# Designing an antibody Fv against a phosphopantetheine-binding protein

Target, a phosphopantetheine-binding protein: MDETMQVIHRYIMSRDDDLKEEVGLDDDLFASGILDSMGLLGLVSHLEDVYQTNIDLSEIDIDKISTIRKISLELVPTTSAE

Starting Fv, numbered sequentially along each chain: VH: QVQLQESGPGLVAPSQSLSITCTVSGFSLTDYAVNWVRQPPGKGLEWLGMIISNGKTGYNSALKSRLSISKDNSKSQVFLKMNSLHTDDTARYYCARQTRRGLDYWGQGTTLTVSS VL: DIVLTQSPASLSASVGETVTITCRASGNVYNRLAWYQQKQGKSPQLLVYYADNLEDGVPSRFSGSGSGTQYSLKINSLQPDDFGSYYCQHRVILPLTFGGGTKLEIK

Co-folded model of the target and the binder:
């Protein structure tokens, strides 16, 4: 699990006290009930703060953000200074 | 007692800007999201956008270049601003409280007419 | 954007009949589907959340069902107070689009 996936994973685990089991990097977050529109906005707000960036959710396909791994790849920019 | 009440200008000329205020009571804007929804005369409901408790916003993708939602938690007010109005923006504008279930409390709405 | 297609766009029925309104989504909405009732001249009211849960105070003659991309609202034993418009809305991702609505007229 790389650093970006760890940030997302920690956020998801921290916001829902009812999660009994650790969420896998490839578990479907929408089918499991973990994410919806409000949860996604909260996660995006968190990622914008951590990475000091803007994340645009318009026109996003749910298939591209359904897991922690996909969110890391689709929504988090690569380090531009490198 | 949960209440939401919209207030706006009523009549506005084309190309001008709209500003509508939603005043809430019986709950805190730090605990709940608020949505904006409009309804043209005789037509269906159109979701405009929302603001969640921490201030992050989301918008209708077709309208987002013209919309801005903001709030003042201490005044219990949510604001909708829309630029570059045209006659198709004539509608009743609602604010509504959001929970994980849906939009459980709605204001009575305020009518905007865009006409010369 | 996920598009919601309601059918029928309008219908007329007699008191005591059972009617069903459908909502088809262009993509899976994972049961994040709500139904609203709007009576003439009034604000919408939440009826059903999470596809099949009745909001408090909603009569048990209303029921929601469905999964994936196909959802329905059923009204058993139609009453005069049930006429008006009905809208589905999904809440899975932005934008939180509404269906086009169904106008229910009592004969």
């Amino acid at each position: 699990m790389d650093e970006t996936m760890q940030v997302i994973h920690r956020y998801i685990m921290s916001r829902d006290d009812d999660l009994k089991e650790e969420v896998g990097l490839d578990d479907d977050l929408f089918a499991s009930g973990i994410l919806d529109s409000m949860g996604l906005l909260g996660l995006v707000s968190h990622l914008e703060d951590v990475y000091q960036t803007n994340i645009d959710l318009s026109e996003i396909d749910i298939d591209k953000i359904s897991t922690i791994r996909k969110i890391s790849l689709e929504l988090v920019p690569t380090t531009s200074a490198e | 007692q949960v209440q939401l009440q919209e207030s706006g200008p009523g009549l506005v000329a084309p190309s001008q800007s709209l500003s509508i205020t939603c005043t809430v009571s019986g709950f805190s804007l730090t605990d709940y999201a608020v949505n904006w929804v409009r309804q043209p005369p005789g037509k269906g409901l159109e979701w405009l956008g929302m603001i969640i408790s921490n201030g992050k916003t989301g918008y209708n993708s077709a309208l987002k270049s013209r919309l801005s939602i903001s709030k003042d938690n201490s005044k219990s007010q949510v604001f909708l601003k829309m630029n570059s109005l045209h006659t198709d923006d004539t509608a009743r504008y609602y604010c509504a409280r959001q929970t994980r279930r849906g939009l459980d409390y709605w204001g009575q709405g305020t009518t905007l007419t865009v006409s010369s | 954007d996920i598009v919601l297609t309601q059918s029928p766009a309008s219908l007329s029925a007699s008191v005591g009949e059972t009617v069903t309104i459908t909502c088809r989504a262009s993509g899976n909405v994972y049961n994040r589907l709500a139904w609203y009732q709007q009576k003439q001249g009034k604000s919408p009211q939440l009826l059903v959340y999470y596809a099949d849960n009745l909001e408090d105070g909603v009569p048990s003659r209303f029921s929601g069902s469905g999964s994936g991309t196909q959802y329905s609202l059923k009204i058993n034993s139609l009453q005069p107070d049930d006429f008006g418009s009905y809208y589905c809305q999904h809440r899975v991702i932005l934008p939180l689009t509404f269906g086009g609505g169904t106008k229910l007229e009592i004969k």

All structures are computed, and every gain or loss in binding is a model's prediction rather than a measurement.

## 1. CDR-L2 and CDR-L3

With VL Y50->G, R91->Y and V92->A, predicted binding is stronger, and this mutant becomes the current lead. VL 91 and 92 keep their hydrogen bonds to target S37, which use the binder's backbone and so can survive side-chain swaps. The smaller alanine gives up contact with target F30 and I62, while VL 50 has no steady contact either way. VH M50 newly reaches target M38. No single change can be credited.

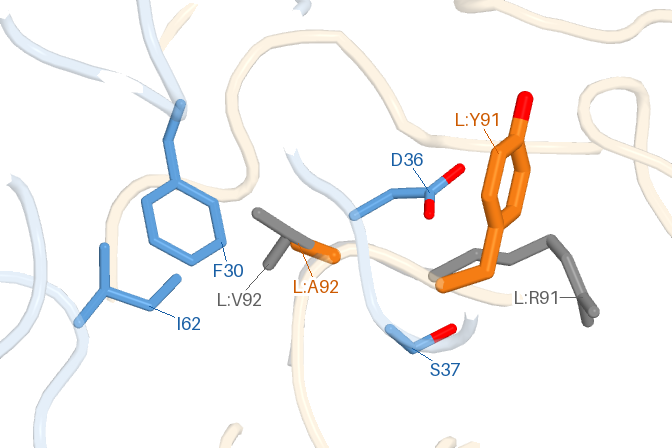
VL V92->A and R91->Y near target F30, D36, S37 and I62, with old side chains gray, new ones orange and target residues blue. Throughout, dashed lines are the polar contacts of just the one model drawn; the text counts only contacts that most of the models share.

## 2. CDR-L1

VL Y30->W with R32->Y comes out behind in the prediction. The tryptophan keeps target F30 and A31 but loses I62. VL Y32 adds packing against target L35 and D36 and, like the arginine, hydrogen-bonds to the target backbone. The lost hydrophobic contact may outweigh that addition, though either change could be responsible.

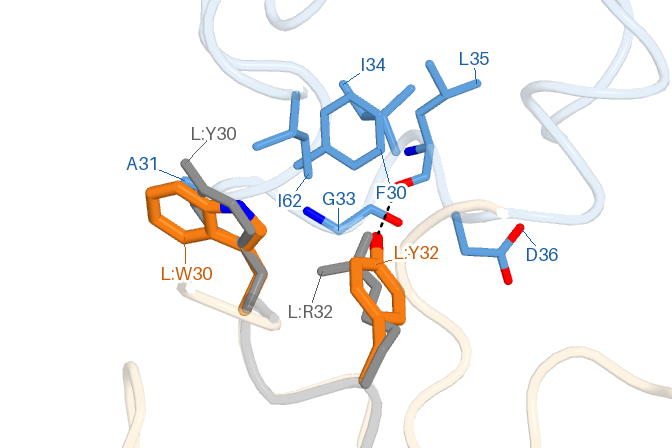
VL R32->Y and Y30->W near target F30, A31, G33, L35 and I62.

## 3. CDR-H2 and CDR-L3

Predicted binding is much weaker for VH K56->F with VL I93->L. The leucine meets target L40 and I62 just as isoleucine does. Phenylalanine, however, cannot form the lysine's salt bridge with target E48, and it trades target L41 for G42. Nearby, VH N54 loses its hydrogen bond to target S45.

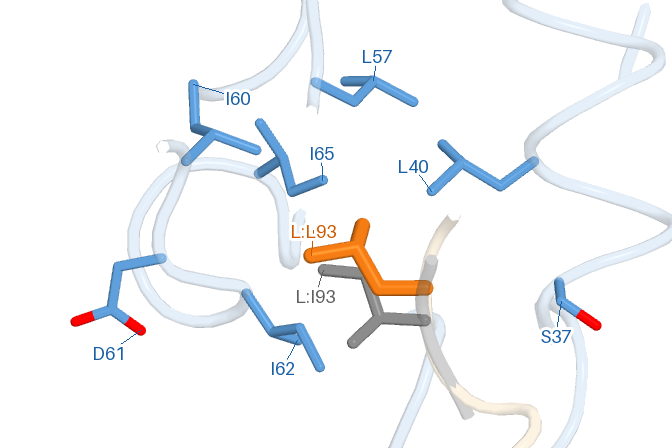
VL I93->L near target L40, I60 and I62.

## 4. CDR-H2 and CDR-L1

Pairing VH K56->F with VL V29->I also reduces predicted binding. VL 29 goes from no steady contact to brushing target I62. The salt bridge to target E48 and the VH N54 bond to target S45 disappear again. This repeated loss suggests that the polar edge of this target helix suits lysine better than an aromatic ring, although the change is never tested alone.

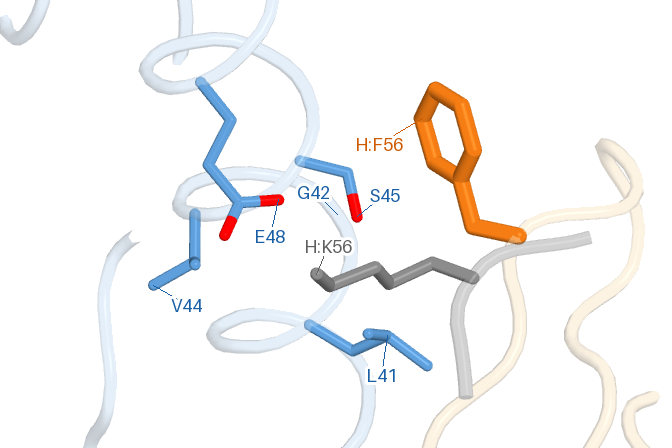
VH K56->F near target L41, G42, S45 and E48.

## 5. CDR-L1

VL R32->I improves predicted binding and joins the current lead. Arginine hydrogen-bonds to the backbone of target F30 and L35; isoleucine drops those bonds and rests against target F30 and D36. VL I93 also picks up target F30, and VH R100 gains a hydrogen bond to the target I34 backbone. A compact hydrophobic group beside the phenyl ring seems worth more than the arginine's polar contacts.

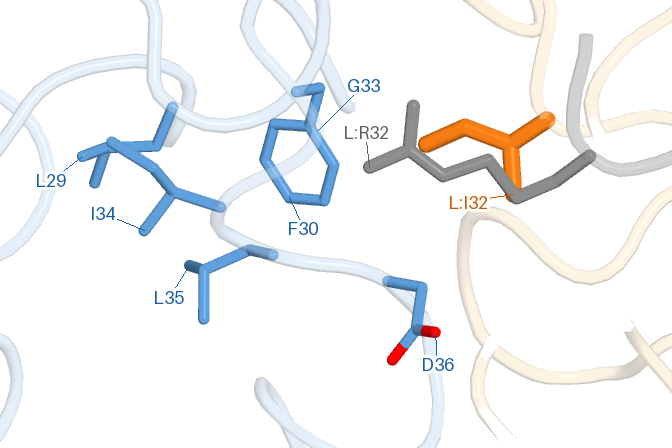
VL R32->I near target F30, G33, L35 and D36.

## 6. CDR-H3

The mutant carrying VH R100->K and L103->F comes out ahead in the prediction and is now the current lead. Lysine keeps the hydrogen bonds to the backbone of target G33 and I34, but loses the salt bridge with target D16 and remains near the like-charged target R15. VH 103 has no steady target contact before or after. VL L96 gains contact with target S37, but the contacts do not clearly explain the improvement.

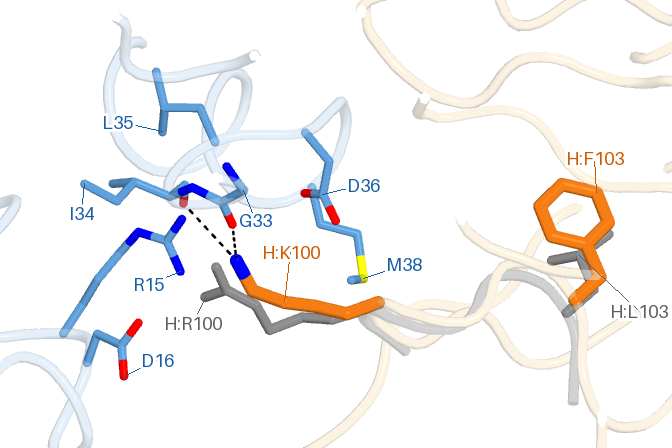
VH R100->K and L103->F with target R15, D16, G33 and I34.

## 7. CDR-H2, CDR-H3 and CDR-L3

Together, VH I52->Y, VH K100->D and VL L96->I sharply reduce predicted binding. Aspartate only grazes target D36 and M38, losing the lysine's bonds to the target G33 and I34 backbone, whose carbonyls would need a donor. The tyrosine keeps target M38 and L41 and extends to G42, while VH M50 loses target M38. VL 96 still meets target S37. Lost hydrogen bonds and crowding are both plausible causes.

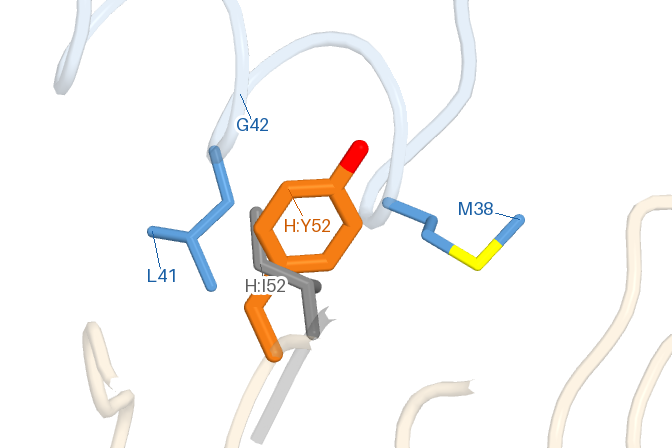
VH I52->Y near target M38, L41 and G42.

## 8. CDR-L1

VL I32->K on its own leaves predicted binding far weaker. Lysine hydrogen-bonds to the target G33 backbone and touches target D36, but leaves target F30, as does VL I93. VH K100 loses its own bond to target G33, and VH Q98 its bond to target S37. Covering the phenyl ring appears to matter more than placing a positive charge near the aspartate.

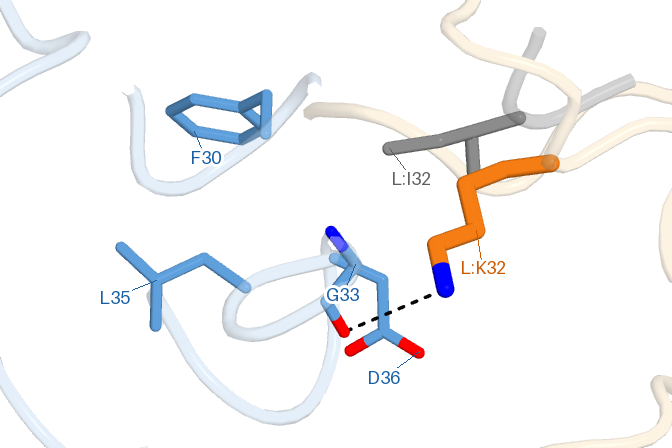
VL I32->K near target F30, G33 and D36.

## 9. CDR-H2

VH I52->V falls far behind in the prediction. Valine still contacts target M38 and L41, and the only contact lost is between VL I93 and target L40. That hardly explains so large a drop, though a side chain one carbon shorter may fill this hydrophobic patch less snugly.

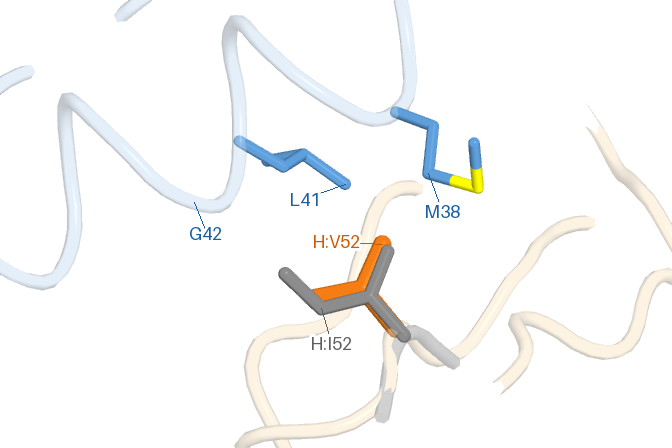
VH I52->V near target M38, L41 and G42.

## 10. CDR-H2 and CDR-L1

For VH I52->T, VH N54->A and VL Y30->W, predicted binding is greatly reduced. The model cannot place this mutant reliably, so its contacts are unknown. In the current lead, VH I52 covers target M38 and L41, and VH N54 bonds to target S45. VL Y30 lies against target D28, F30, A31 and I62 and hydrogen-bonds to target D63. Disturbing any of these could contribute.

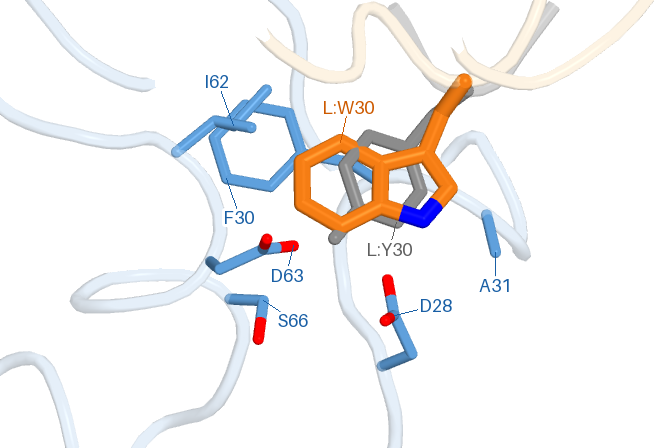
VL Y30->W with target D28, F30, A31, I62 and D63.

## 11. CDR-H2, CDR-L1 and CDR-L3

Combining VH I52->W, VL I32->N and VL L94->M gives much weaker predicted binding, again without a dependable bound structure. All the replaced residues make hydrophobic contacts: VH I52 with target M38 and L41, VL I32 with target F30, and VL L94 with target L41. Tryptophan may be too bulky and asparagine too polar, but the effects cannot be separated.

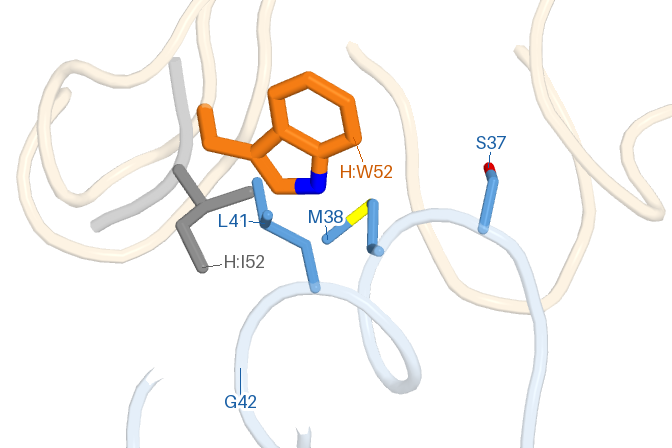
VH I52->W with target S37, M38, L41 and G42.

## 12. CDR-H3 and CDR-L3

VH K100->R, VL Y91->R and VL L94->N yield weaker predicted binding. VH 100 keeps its contacts, and VL R91 adds a salt bridge with target D36 while retaining the bonds to target S37. The polar VL N94 only skims target S37 and L41, where leucine sits against L41. The VH M50 contact with target M38, the VH Q98 bond to target S37 and the VL I93 contact with target F30 all go.

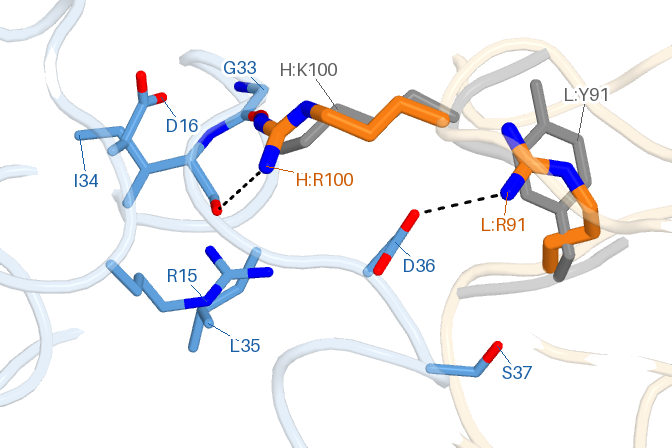
VH K100->R and VL Y91->R near target R15, G33, I34, D36 and S37.

## 13. CDR-L3

With VL Y91->R and I93->H, the prediction again puts the mutant behind. Histidine keeps target I62 and bonds to the target I60 backbone, but abandons the hydrophobic target F30 and L40. The salt bridge to target D36 returns, and once more VH M50 loses target M38 and VH Q98 its bond to target S37. Arginine at VL 91 may therefore unsettle its VH neighbours.

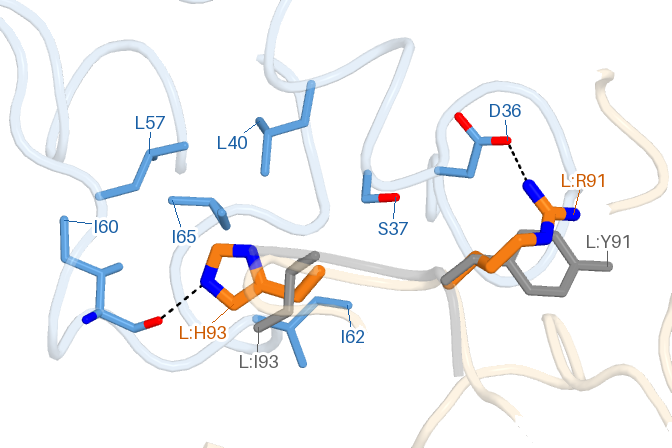
VL I93->H and Y91->R near target D36, S37, L40, I60 and I62.

## 14. CDR-H3 and CDR-L1

Predicted binding drops steeply with VH T99->M and VL N28->Y. Both positions are peripheral: VH 99 grazes target M38 before and after, and VL 28 keeps a faint contact with target I62 while losing D63. VH Q98 and K100 lose their bonds to target S37 and G33, respectively, so the cost may come indirectly from a shifted CDR-H3.

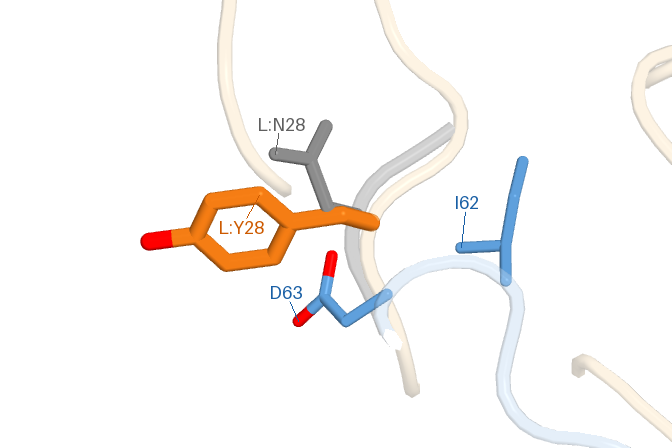
VL N28->Y near target I62 and D63.

## 15. CDR-H3

VH Q98->E leaves predicted binding essentially unchanged, and the current lead keeps glutamine. The similarly shaped glutamate also hydrogen-bonds to target S37 and lies against target M38. Either side chain can accept a hydrogen bond, which may be why the charge makes little difference.

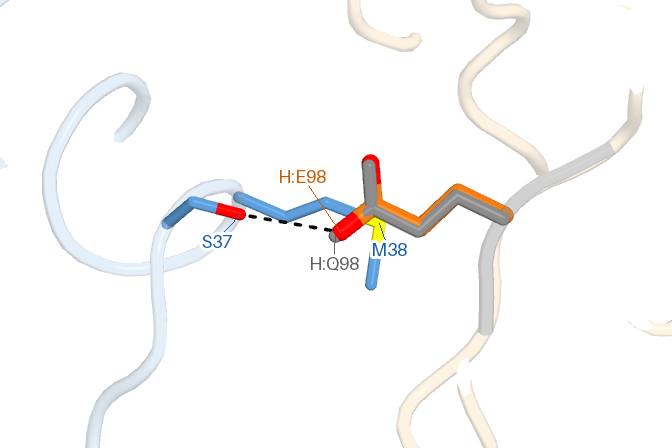
VH Q98->E near target S37 and M38.

## 16. CDR-H2

VH M50->Y comes out far behind in the prediction. Tyrosine keeps the methionine's contacts with target M38 and L41 and adds hydrogen bonds to target S37. However, VH Q98 and VL L96 lose their contacts with that serine, and VL L94 loses target L41. The rigid ring probably displaces neighbours that flexible methionine accommodates.

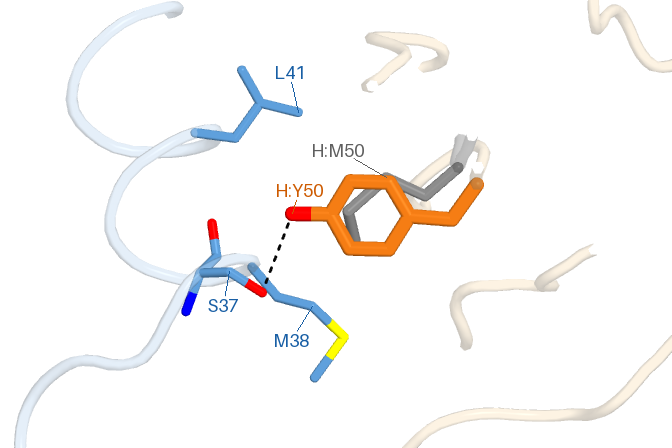
VH M50->Y near target S37, M38 and L41.

## The final design and what the target wants

The best design overall is mutant 6, carrying VH R100->K and L103->F with VL R32->I, Y50->G, R91->Y and V92->A. Its modelled interface is confident, and its predicted binding is far stronger than at the start.

Final sequence: VH: QVQLQESGPGLVAPSQSLSITCTVSGFSLTDYAVNWVRQPPGKGLEWLGMIISNGKTGYNSALKSRLSISKDNSKSQVFLKMNSLHTDDTARYYCARQTKRGFDYWGQGTTLTVSS VL: DIVLTQSPASLSASVGETVTITCRASGNVYNILAWYQQKQGKSPQLLVYGADNLEDGVPSRFSGSGSGTQYSLKINSLQPDDFGSYYCQHYAILPLTFGGGTKLEIK

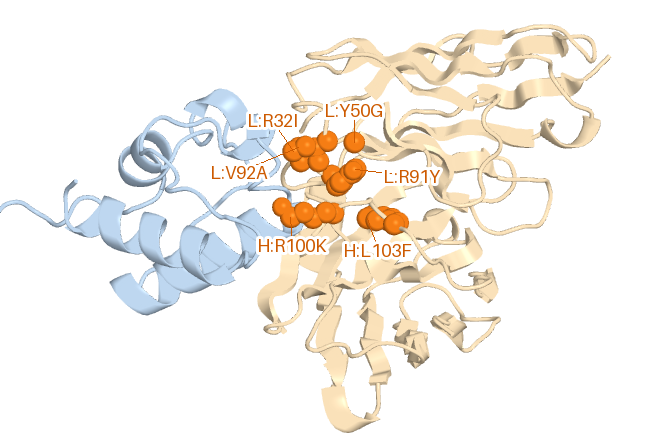
The final complex, with the target pale blue, the binder pale orange and side chains that differ from the start as orange spheres.

The predictions favor closely fitted hydrophobic side chains on two patches. Target M38 and L41 take VH M50 and I52, with VL L94 on L41. Around target F30, L40 and I62 sit VL Y30, I32 and I93. Single changes support VH M50, VH I52 and VL I32 most directly.

Between the patches, the favored designs hold target S37 through the backbone of VL 91 and 92 and a glutamine or glutamate at VH 98. At the edges they keep a donor at VH 100 for the target G33 and I34 backbone, VH N54 for target S45, and VH K56 for target E48.

The predictions argue against valine at VH 52, tyrosine at VH 50 and a positive charge at VL 32. From combined changes, they also caution against bulky rings at VH 52 or 56, tryptophan at VL 30, aspartate at VH 100, arginine at VL 91 and polar residues at VL 93 or 94. A new hydrogen bond or salt bridge tends not to pay when it costs existing hydrophobic packing.